# An antibody Fv on the helical surface of Psb27

The antibody Fv in this series covered a mostly helical surface of Psb27, a photosystem II assembly factor lipoprotein from Thermosynechococcus vestitus. Long, charged side chains dominated the patch, offering polar tips for hydrogen bonds and salt bridges, and hydrocarbon stems for packing. All structures were predicted, and every binding outcome was computed from them rather than measured.

Target sequence: CANVPTGLTGNFREDTLALISSLREAIALPENDPNKKAAQAEARKKLNDFFALYRRDDSLRSLSSFMTMQTALNSLAGHYSSYPNRPLPEKLKARLEQEFKQVELALDREAKS

Starting Fv: VH: QVQLQESGPGLVKPSETLSLTCTVSGFTLKHQFLHWVRQAPGKGLEWLGVILGKSYKVYNTPFTSRLTISVDTSKNQFSLKLSSVTAADTAVYYCARGTPLDLTHWGQGTLVTVSS VL: EIVLTQSPDFQSVTPKEKVTITCRASQSVGEFLHWYQQKPDQSPKLLIKHVDQLESGIPSRFSGSGSGTDFTLTINSLEAEDAATYYCQQSNSLDATFGQGTKLEIK

Co-folded model of the target and the binder:
Amino acid sequence: CANVPTGLTGNFREDTLALISSLREAIALPENDPNKKAAQAEARKKLNDFFALYRRDDSLRSLSSFMTMQTALNSLAGHYSSYPNRPLPEKLKARLEQEFKQVELALDREAKS
Amino acid sequence: QVQLQESGPGLVKPSETLSLTCTVSGFTLKHQFLHWVRQAPGKGLEWLGVILGKSYKVYNTPFTSRLTISVDTSKNQFSLKLSSVTAADTAVYYCARGTPLDLTHWGQGTLVTVSS
Amino acid sequence: EIVLTQSPDFQSVTPKEKVTITCRASQSVGEFLHWYQQKPDQSPKLLIKHVDQLESGIPSRFSGSGSGTDFTLTINSLEAEDAATYYCQQSNSLDATFGQGTKLEIK
Repeated sequence: CANVPTGLTGNFREDTLALISSLREAIALPENDPNKKAAQAEARKKLNDFFALYRRDDSLRSLSSFMTMQTALNSLAGHYSSYPNRPLPEKLKARLEQEFKQVELALDREAKS
Repeated sequence: QVQLQESGPGLVKPSETLSLTCTVSGFTLKHQFLHWVRQAPGKGLEWLGVILGKSYKVYNTPFTSRLTISVDTSKNQFSLKLSSVTAADTAVYYCARGTPLDLTHWGQGTLVTVSS
Repeated sequence: EIVLTQSPDFQSVTPKEKVTITCRASQSVGEFLHWYQQKPDQSPKLLIKHVDQLESGIPSRFSGSGSGTDFTLTINSLEAEDAATYYCQQSNSLDATFGQGTKLEIK
């Protein structure tokens, strides 16, 4: 915990759920909302901090929750990198929501094992 | 211990706005999915909508034009407003906490009757 | 729009019997199917999430199974306190949907 980035707990389940919630809120803001750019910047920072902590953690490599979360986060990061001034396409938003639900399902099943 | 309690007027006149508040304790509203569900007398459960924070809201399709769900984190409260009510809106209204997937904690429910 | 149809609507059952309730979705909901119990004059209570995952504190006589469009709630060795209405709920779509309910009575 002492080497955990600010804003993360070091608990994978908690940090994943918190990141998903932050992303959902940021994505849901209307494109003309004055807080949209700040929310997106905050979400991008949380995404980067999350990857810095967990991407290299070998204990997570086999978890369905982590694999699905990586897919979702890579898609989102790819959009921000390629199209930084464009809104997320509606198809991408829908896919992200389904992937977030799959992550949450997987986290619930992993808590039982 | 997580608790949710609905409050508001039990009687609302047709065409007016039904307004309910859910007061929560045992958890903070940040990062929590907050739902409204209703149940007409003798009928099944009908999901109305969910809110996460201030910006993430999903309303059940038949209600999108009449329903507003909002949150006041400083008071640990979230609310429901349903405009232009008719007798068909008579129901027990529940608030609940959960995820977008399931509803883990429920209030006791409050009956709202729409009558002249 | 996803419609959940439960069967039966009503069942009168004897204690200690095995009871099966079904829920059929009009389109696939994957594993995003959950079961609730509502006793008379009480709030609903989550029993099972994600098809087969028992909530904490729920007796092991309750179990769930199924996938896609066809799901089953099973009560092994029914007890008198299980008299209630049971609802399935899907969360595959943004609009959550409940089934119409199945009422179990003892006798």

Binder residues are marked heavy or light, and numbering is sequential along each chain rather than by an antibody scheme. Initially, the heavy chain lay over target S21 to L29 and reached across to E97, K101 and E104, while the light chain followed target E97 to K112. Each variant was made from, and compared with, the best design so far, called the reference.

## Heavy S55→Y + heavy P100→W + light N92→E

The predicted effect of these edits on binding was unfavorable. Heavy Y55 added a hydrogen bond to target N35, and light E92 formed a salt bridge with target K101 but lost the backbone bond to Q98. Heavy W100 only grazed target E104, against which proline had packed. No single edit could be blamed.

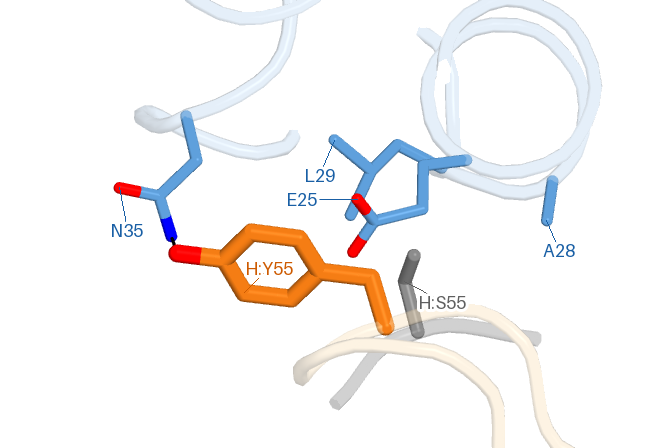
Heavy S55→Y is shown with target E25, A28, L29 and N35, with the old side chain gray, the new one orange and target residues blue. Only one of the repeated predictions is pictured each time, with dashes for its possible hydrogen bonds; the text follows the consensus of the predictions, so the two can differ.

## Heavy P100→S

With heavy P100→S alone, predicted affinity decreased relative to the reference. Serine gave up proline's packing against target E104 without forming a hydrogen bond, and heavy L101 lost contact with target K101. In this background, the lost packing apparently went uncompensated.

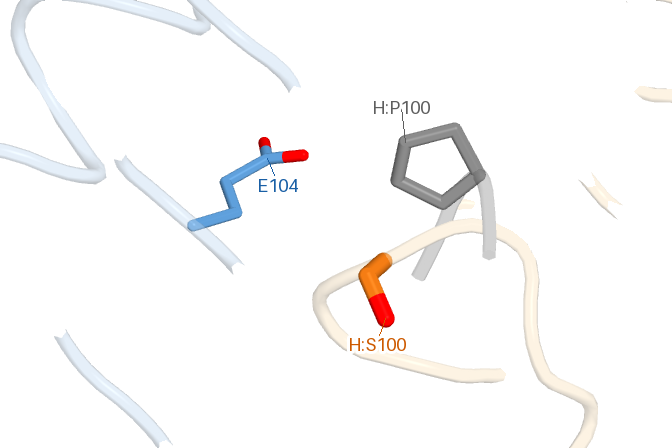
Heavy P100→S is shown with target E104, with the old binder laid onto the new pose.

## Heavy L101→I

Set against the reference, heavy L101→I was far inferior in modelled binding. Leucine had rested against target K101 and E104, whereas the variant could not be placed reliably. Branching nearer the backbone may have spoiled the fit, but no contacts were available to confirm this.

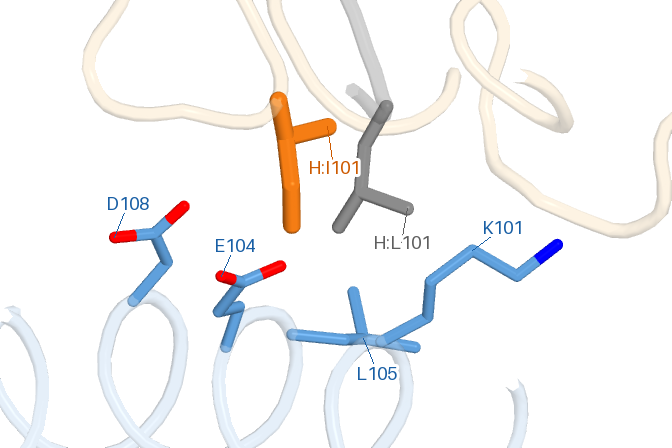
Heavy L101→I is shown with target K101, E104, L105 and D108.

## Light N92→F

Carrying light N92→F, the modelled complex appeared far less stable than the reference. Asparagine had made backbone hydrogen bonds with target Q98 and K101. The variant's position on the target was uncertain, so contacts could not explain the drop.

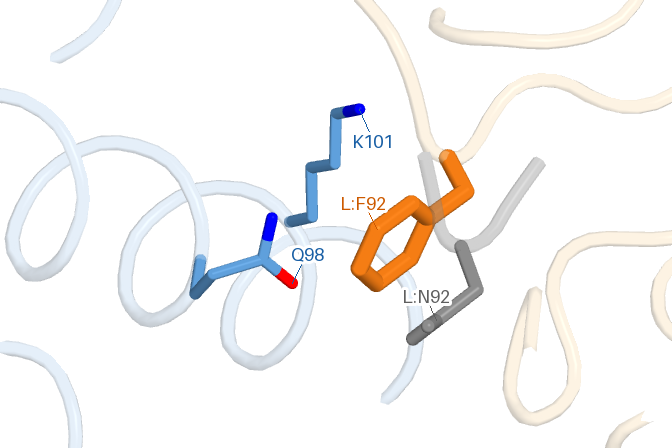
Light N92→F is shown with target Q98 and K101.

## Heavy F33→Y

The heavy F33→Y variant was predicted to be a far stronger binder than the reference. Phenylalanine had packed against target R24; tyrosine kept that contact and added hydrogen bonds to target S21 and R24. Its hydroxyl probably accounted for the gain, engaging polar neighbors without sacrificing the ring. This variant became the reference.

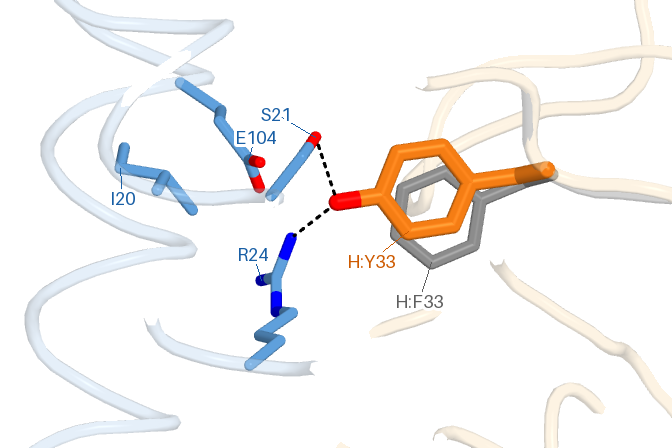
Heavy F33→Y is shown with target I20, S21, R24 and E104.

## Light S91→D

Edited by light S91→D, the Fv was expected to bind about as strongly as before. Aspartate preserved the backbone hydrogen bond with target K101 but formed no salt bridge, so the added charge seemingly went unused. Some nearby packing was lost, and the edit was not kept.

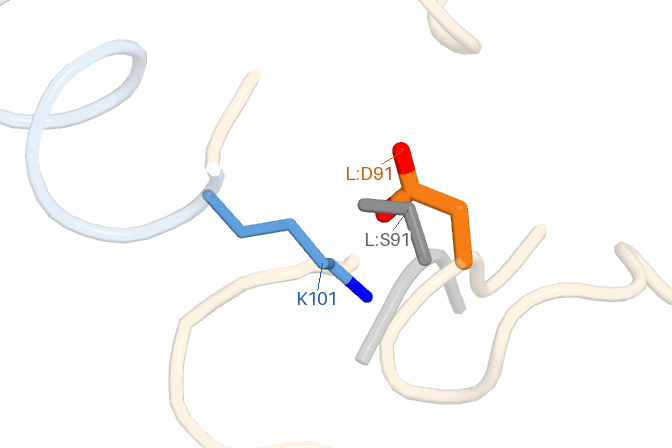
Light S91→D is shown with target K101.

## Light N92→Y + light S93→N + light L94→T

The computed effect of these edits on binding was essentially null. Light Y92 and N93 gained backbone hydrogen bonds with target K101, while light T94 lost most of leucine's contact with target E97. Gains and losses may have cancelled, and the reference stood.

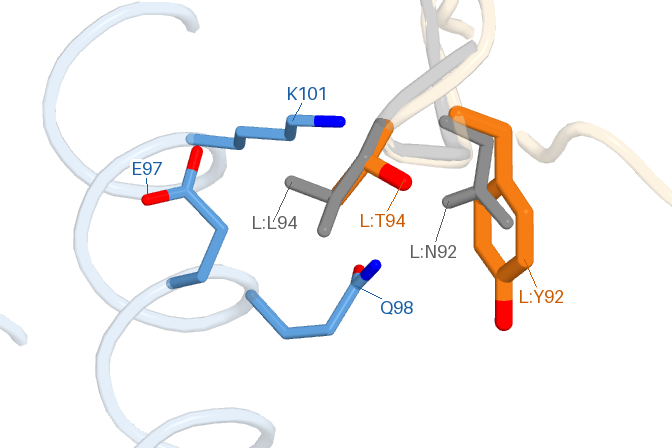
Light N92→Y and light L94→T are shown with target E97, Q98 and K101.

## Heavy L101→R + light S91→G + light N92→Y

With these edits, predicted affinity fell far below that of the reference. Replacing a neutral leucine, heavy R101 formed a salt bridge with target E97 but brought positive charge close to target R24 and K101. Light G91 lost the backbone bond to target K101, and light Y92 bonded to that lysine instead of target Q98. Repulsion was a plausible contributor, though not an isolated one.

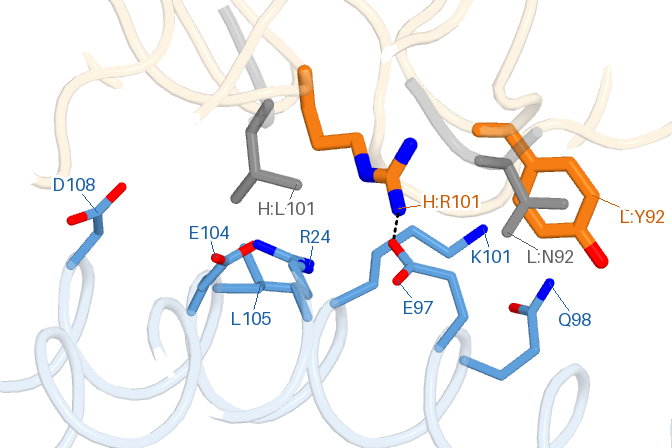
Heavy L101→R and light N92→Y are shown with target R24, E97, Q98, K101, E104, L105 and D108.

## Heavy H31→G

Compared with the reference, heavy H31→G was practically indistinguishable in predicted binding. Histidine had lain against target A18 and S21, while glycine scarcely reached S21, suggesting that this packing mattered little. The edit was not retained.

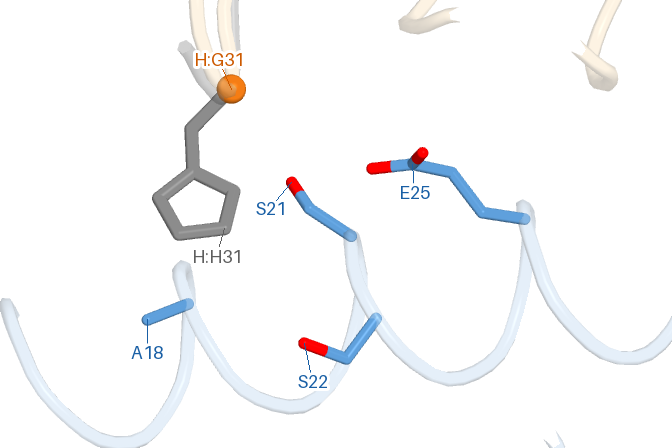
Heavy H31→G is shown with target A18, S21, S22 and E25.

## Heavy L52→E

With heavy L52→E, the predicted complex appeared far less stable. Leucine had nestled against target S21, R24 and E25, but the variant had no dependable binding geometry. A carboxylate might be costly to bury there, particularly beside target E25.

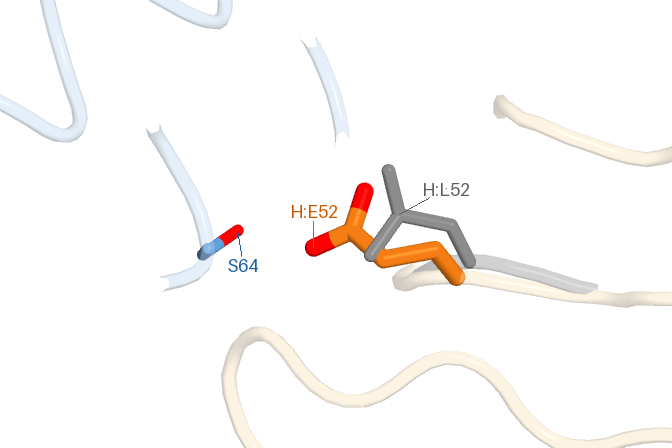
Heavy L52→E is shown with target S64, with the old binder laid onto the new pose.

## Heavy S55→R

The heavy S55→R variant was modelled as a weaker binder than the reference. Arginine reached target P30 and formed a salt bridge with D33, but serine's hydrogen bond to the target E25 backbone disappeared, as did the bond from heavy Y33 to target S21. The new charge pair apparently did not repay these losses.

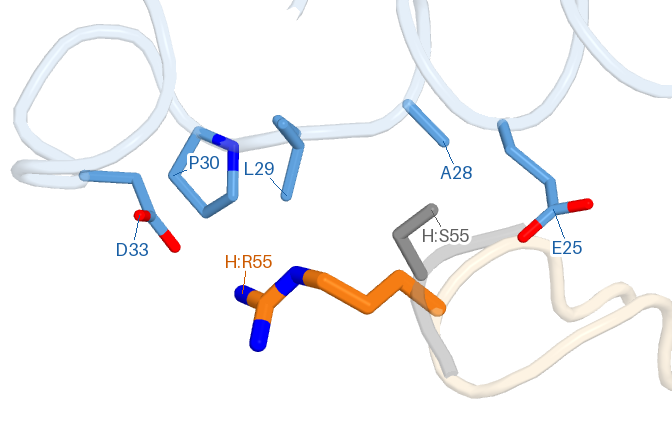
Heavy S55→R is shown with target E25, A28, L29, P30 and D33.

## Heavy L52→Q + heavy P100→V + light S91→D

So edited, the Fv was expected to bind far less strongly. In the reference, heavy L52 and P100 both lay against target R24, and light S91 made a backbone bond with target K101. No trustworthy arrangement emerged for the variant. Since light S91→D alone had been neutral, suspicion fell on the heavy edits.

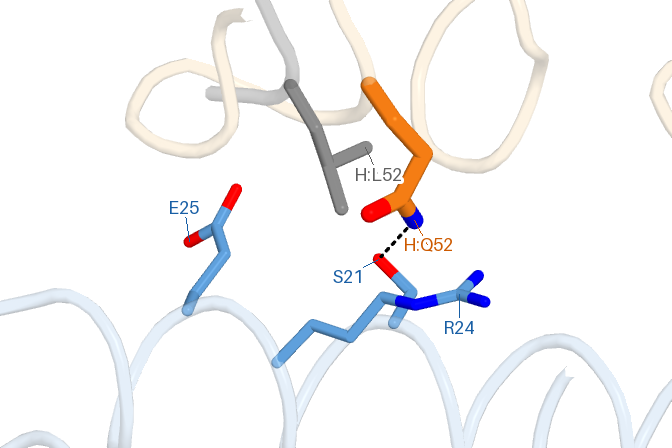
Heavy L52→Q is shown with target S21, R24 and E25.

## Light Q53→M

The predicted effect of light Q53→M was slightly favorable. Glutamine had packed against target K112 alone, whereas methionine also covered D108 and R109. Its flexible, nonpolar side chain probably suited the stems of these charged residues. The edit joined heavy F33→Y in the reference.

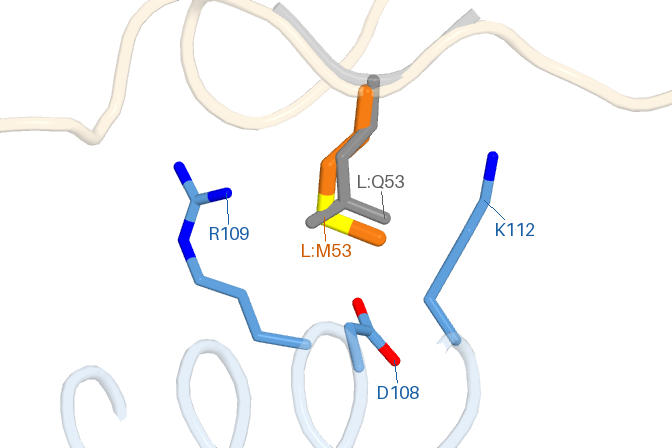
Light Q53→M is shown with target D108, R109 and K112.

## Heavy H31→G + heavy P100→S + light N92→F

With these edits, computed affinity increased relative to the reference, and all three were carried forward. Heavy S100 hydrogen-bonded to target R24 and E104, which proline had only brushed. Light F92 packed against target Q98, keeping the backbone bond there but losing the one to K101. Heavy G31 gave up histidine's packing against target A18 and S21.

Singly, in earlier references, the glycine had been neutral, the serine worse and the phenylalanine far worse. The latter two had been tested without heavy Y33 or light M53. The tyrosine, which also engaged target R24, may have helped the serine find its partners, but no variant isolated the cause.

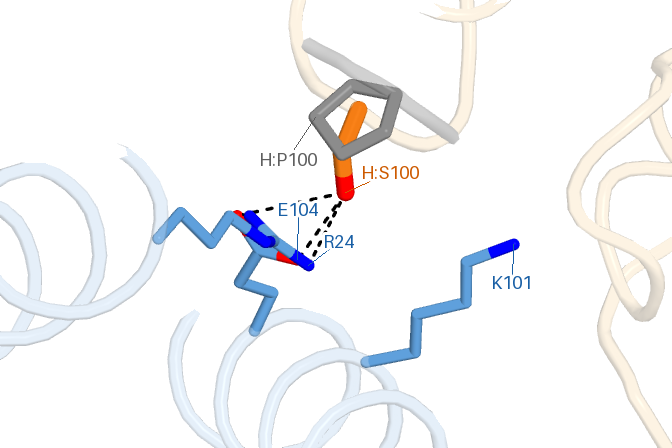
Heavy P100→S is shown with target R24, K101 and E104.

## Heavy L52→Q + heavy S100→V + light S91→G

Set against the new reference, this variant was far inferior in predicted binding. Heavy Q52 hydrogen-bonded to target E25 but lost leucine's contact with R24. Heavy V100 packed against target R24 and K101 in place of serine's hydrogen bonds, and heavy Y56 lost its bond to target E97. Light G91 kept its backbone bond with target K101, so the damage probably lay on the heavy side.

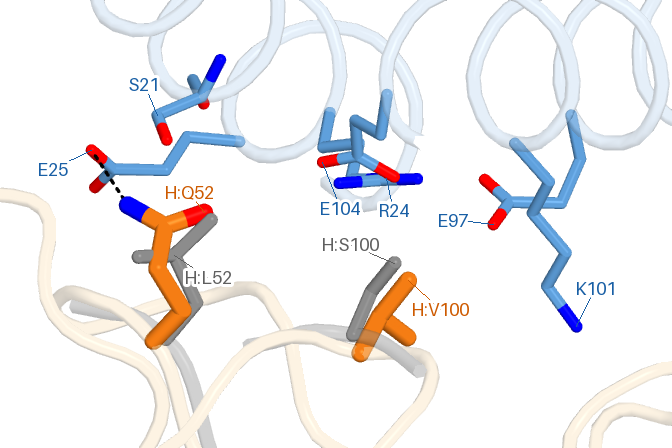
Heavy L52→Q and heavy S100→V are shown with target S21, R24, E25, E97, K101 and E104.

## Heavy L52→V

Carrying heavy L52→V, the modelled complex appeared less stable than the reference. Valine merely skimmed target S21, R24 and E25, where leucine had fitted closely. Heavy Y33 and S55 also lost contacts, while heavy K30 met target G7 and L8. Valine was presumably too short to preserve the local fit.

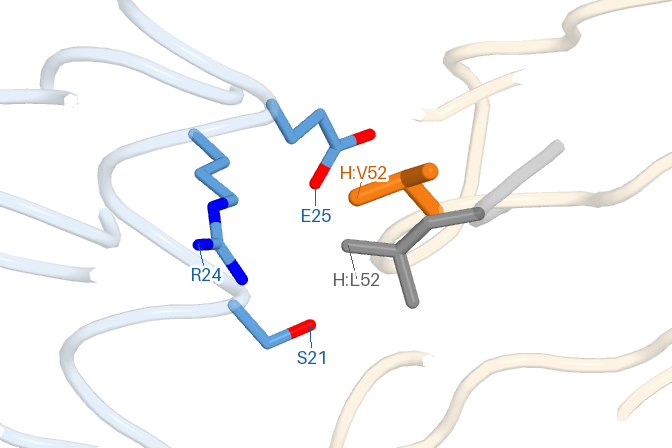
Heavy L52→V is shown with target S21, R24 and E25.

## Light S93→D

Edited by light S93→D, the Fv was expected to bind about as strongly as the reference. Aspartate, like serine, made only a backbone hydrogen bond with target K101, which probably left the side chain little to contribute. The edit was not kept.

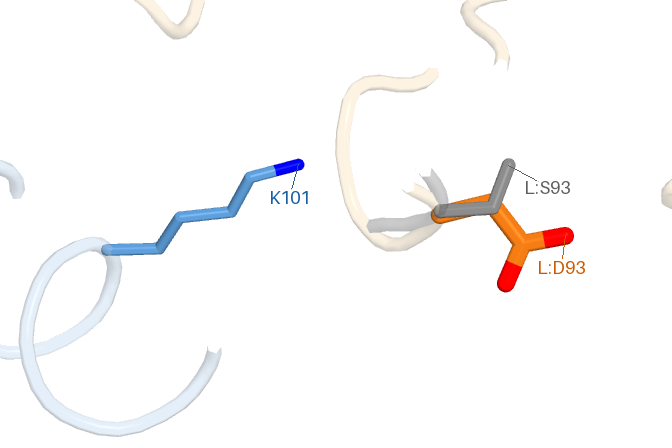
Light S93→D is shown with target K101.

## The resulting design

The best design overall carried heavy H31→G + heavy F33→Y + heavy P100→S + light Q53→M + light N92→F. Its interface was modelled with confidence, and its predicted binding was far better than that of the starting Fv.

Final Fv: VH: QVQLQESGPGLVKPSETLSLTCTVSGFTLKGQYLHWVRQAPGKGLEWLGVILGKSYKVYNTPFTSRLTISVDTSKNQFSLKLSSVTAADTAVYYCARGTSLDLTHWGQGTLVTVSS VL: EIVLTQSPDFQSVTPKEKVTITCRASQSVGEFLHWYQQKPDQSPKLLIKHVDMLESGIPSRFSGSGSGTDFTLTINSLEAEDAATYYCQQSFSLDATFGQGTKLEIK

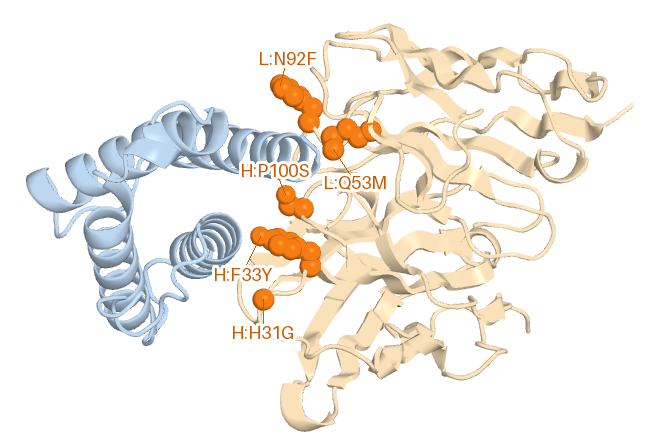
The whole final complex is shown with the target pale blue, the binder pale orange and side chains that differ from the start as orange spheres.

## What Psb27 wanted from a binder

Around target S21, R24 and E25, the predictions favored close packing combined with neutral hydrogen-bonding groups: tyrosine at heavy 33, leucine at heavy 52 and a small serine at heavy 55. Heavy Y56 spanned target R24 and E97, and leucine was preferred at heavy 101, against target K101, E104 and L105. Serine at heavy 100 and phenylalanine at light 92 were favored only together, alongside heavy G31, heavy Y33 and light M53.

Farther along the target helix, light F32 and H50 covered L105, light K49 paired with target D108, and light E31 and D52 paired with target R109, although none of these positions was varied. Methionine at light 53 offered a slight predicted gain.

The predictions argued against shortening heavy L52 or making it polar, moving the branch of heavy L101, and putting arginine at heavy 55. Added charge offered no advantage despite the highly charged surface: acids at light 91 and 93 made little difference, and every variant in which an edited residue formed a new salt bridge was predicted to bind less well.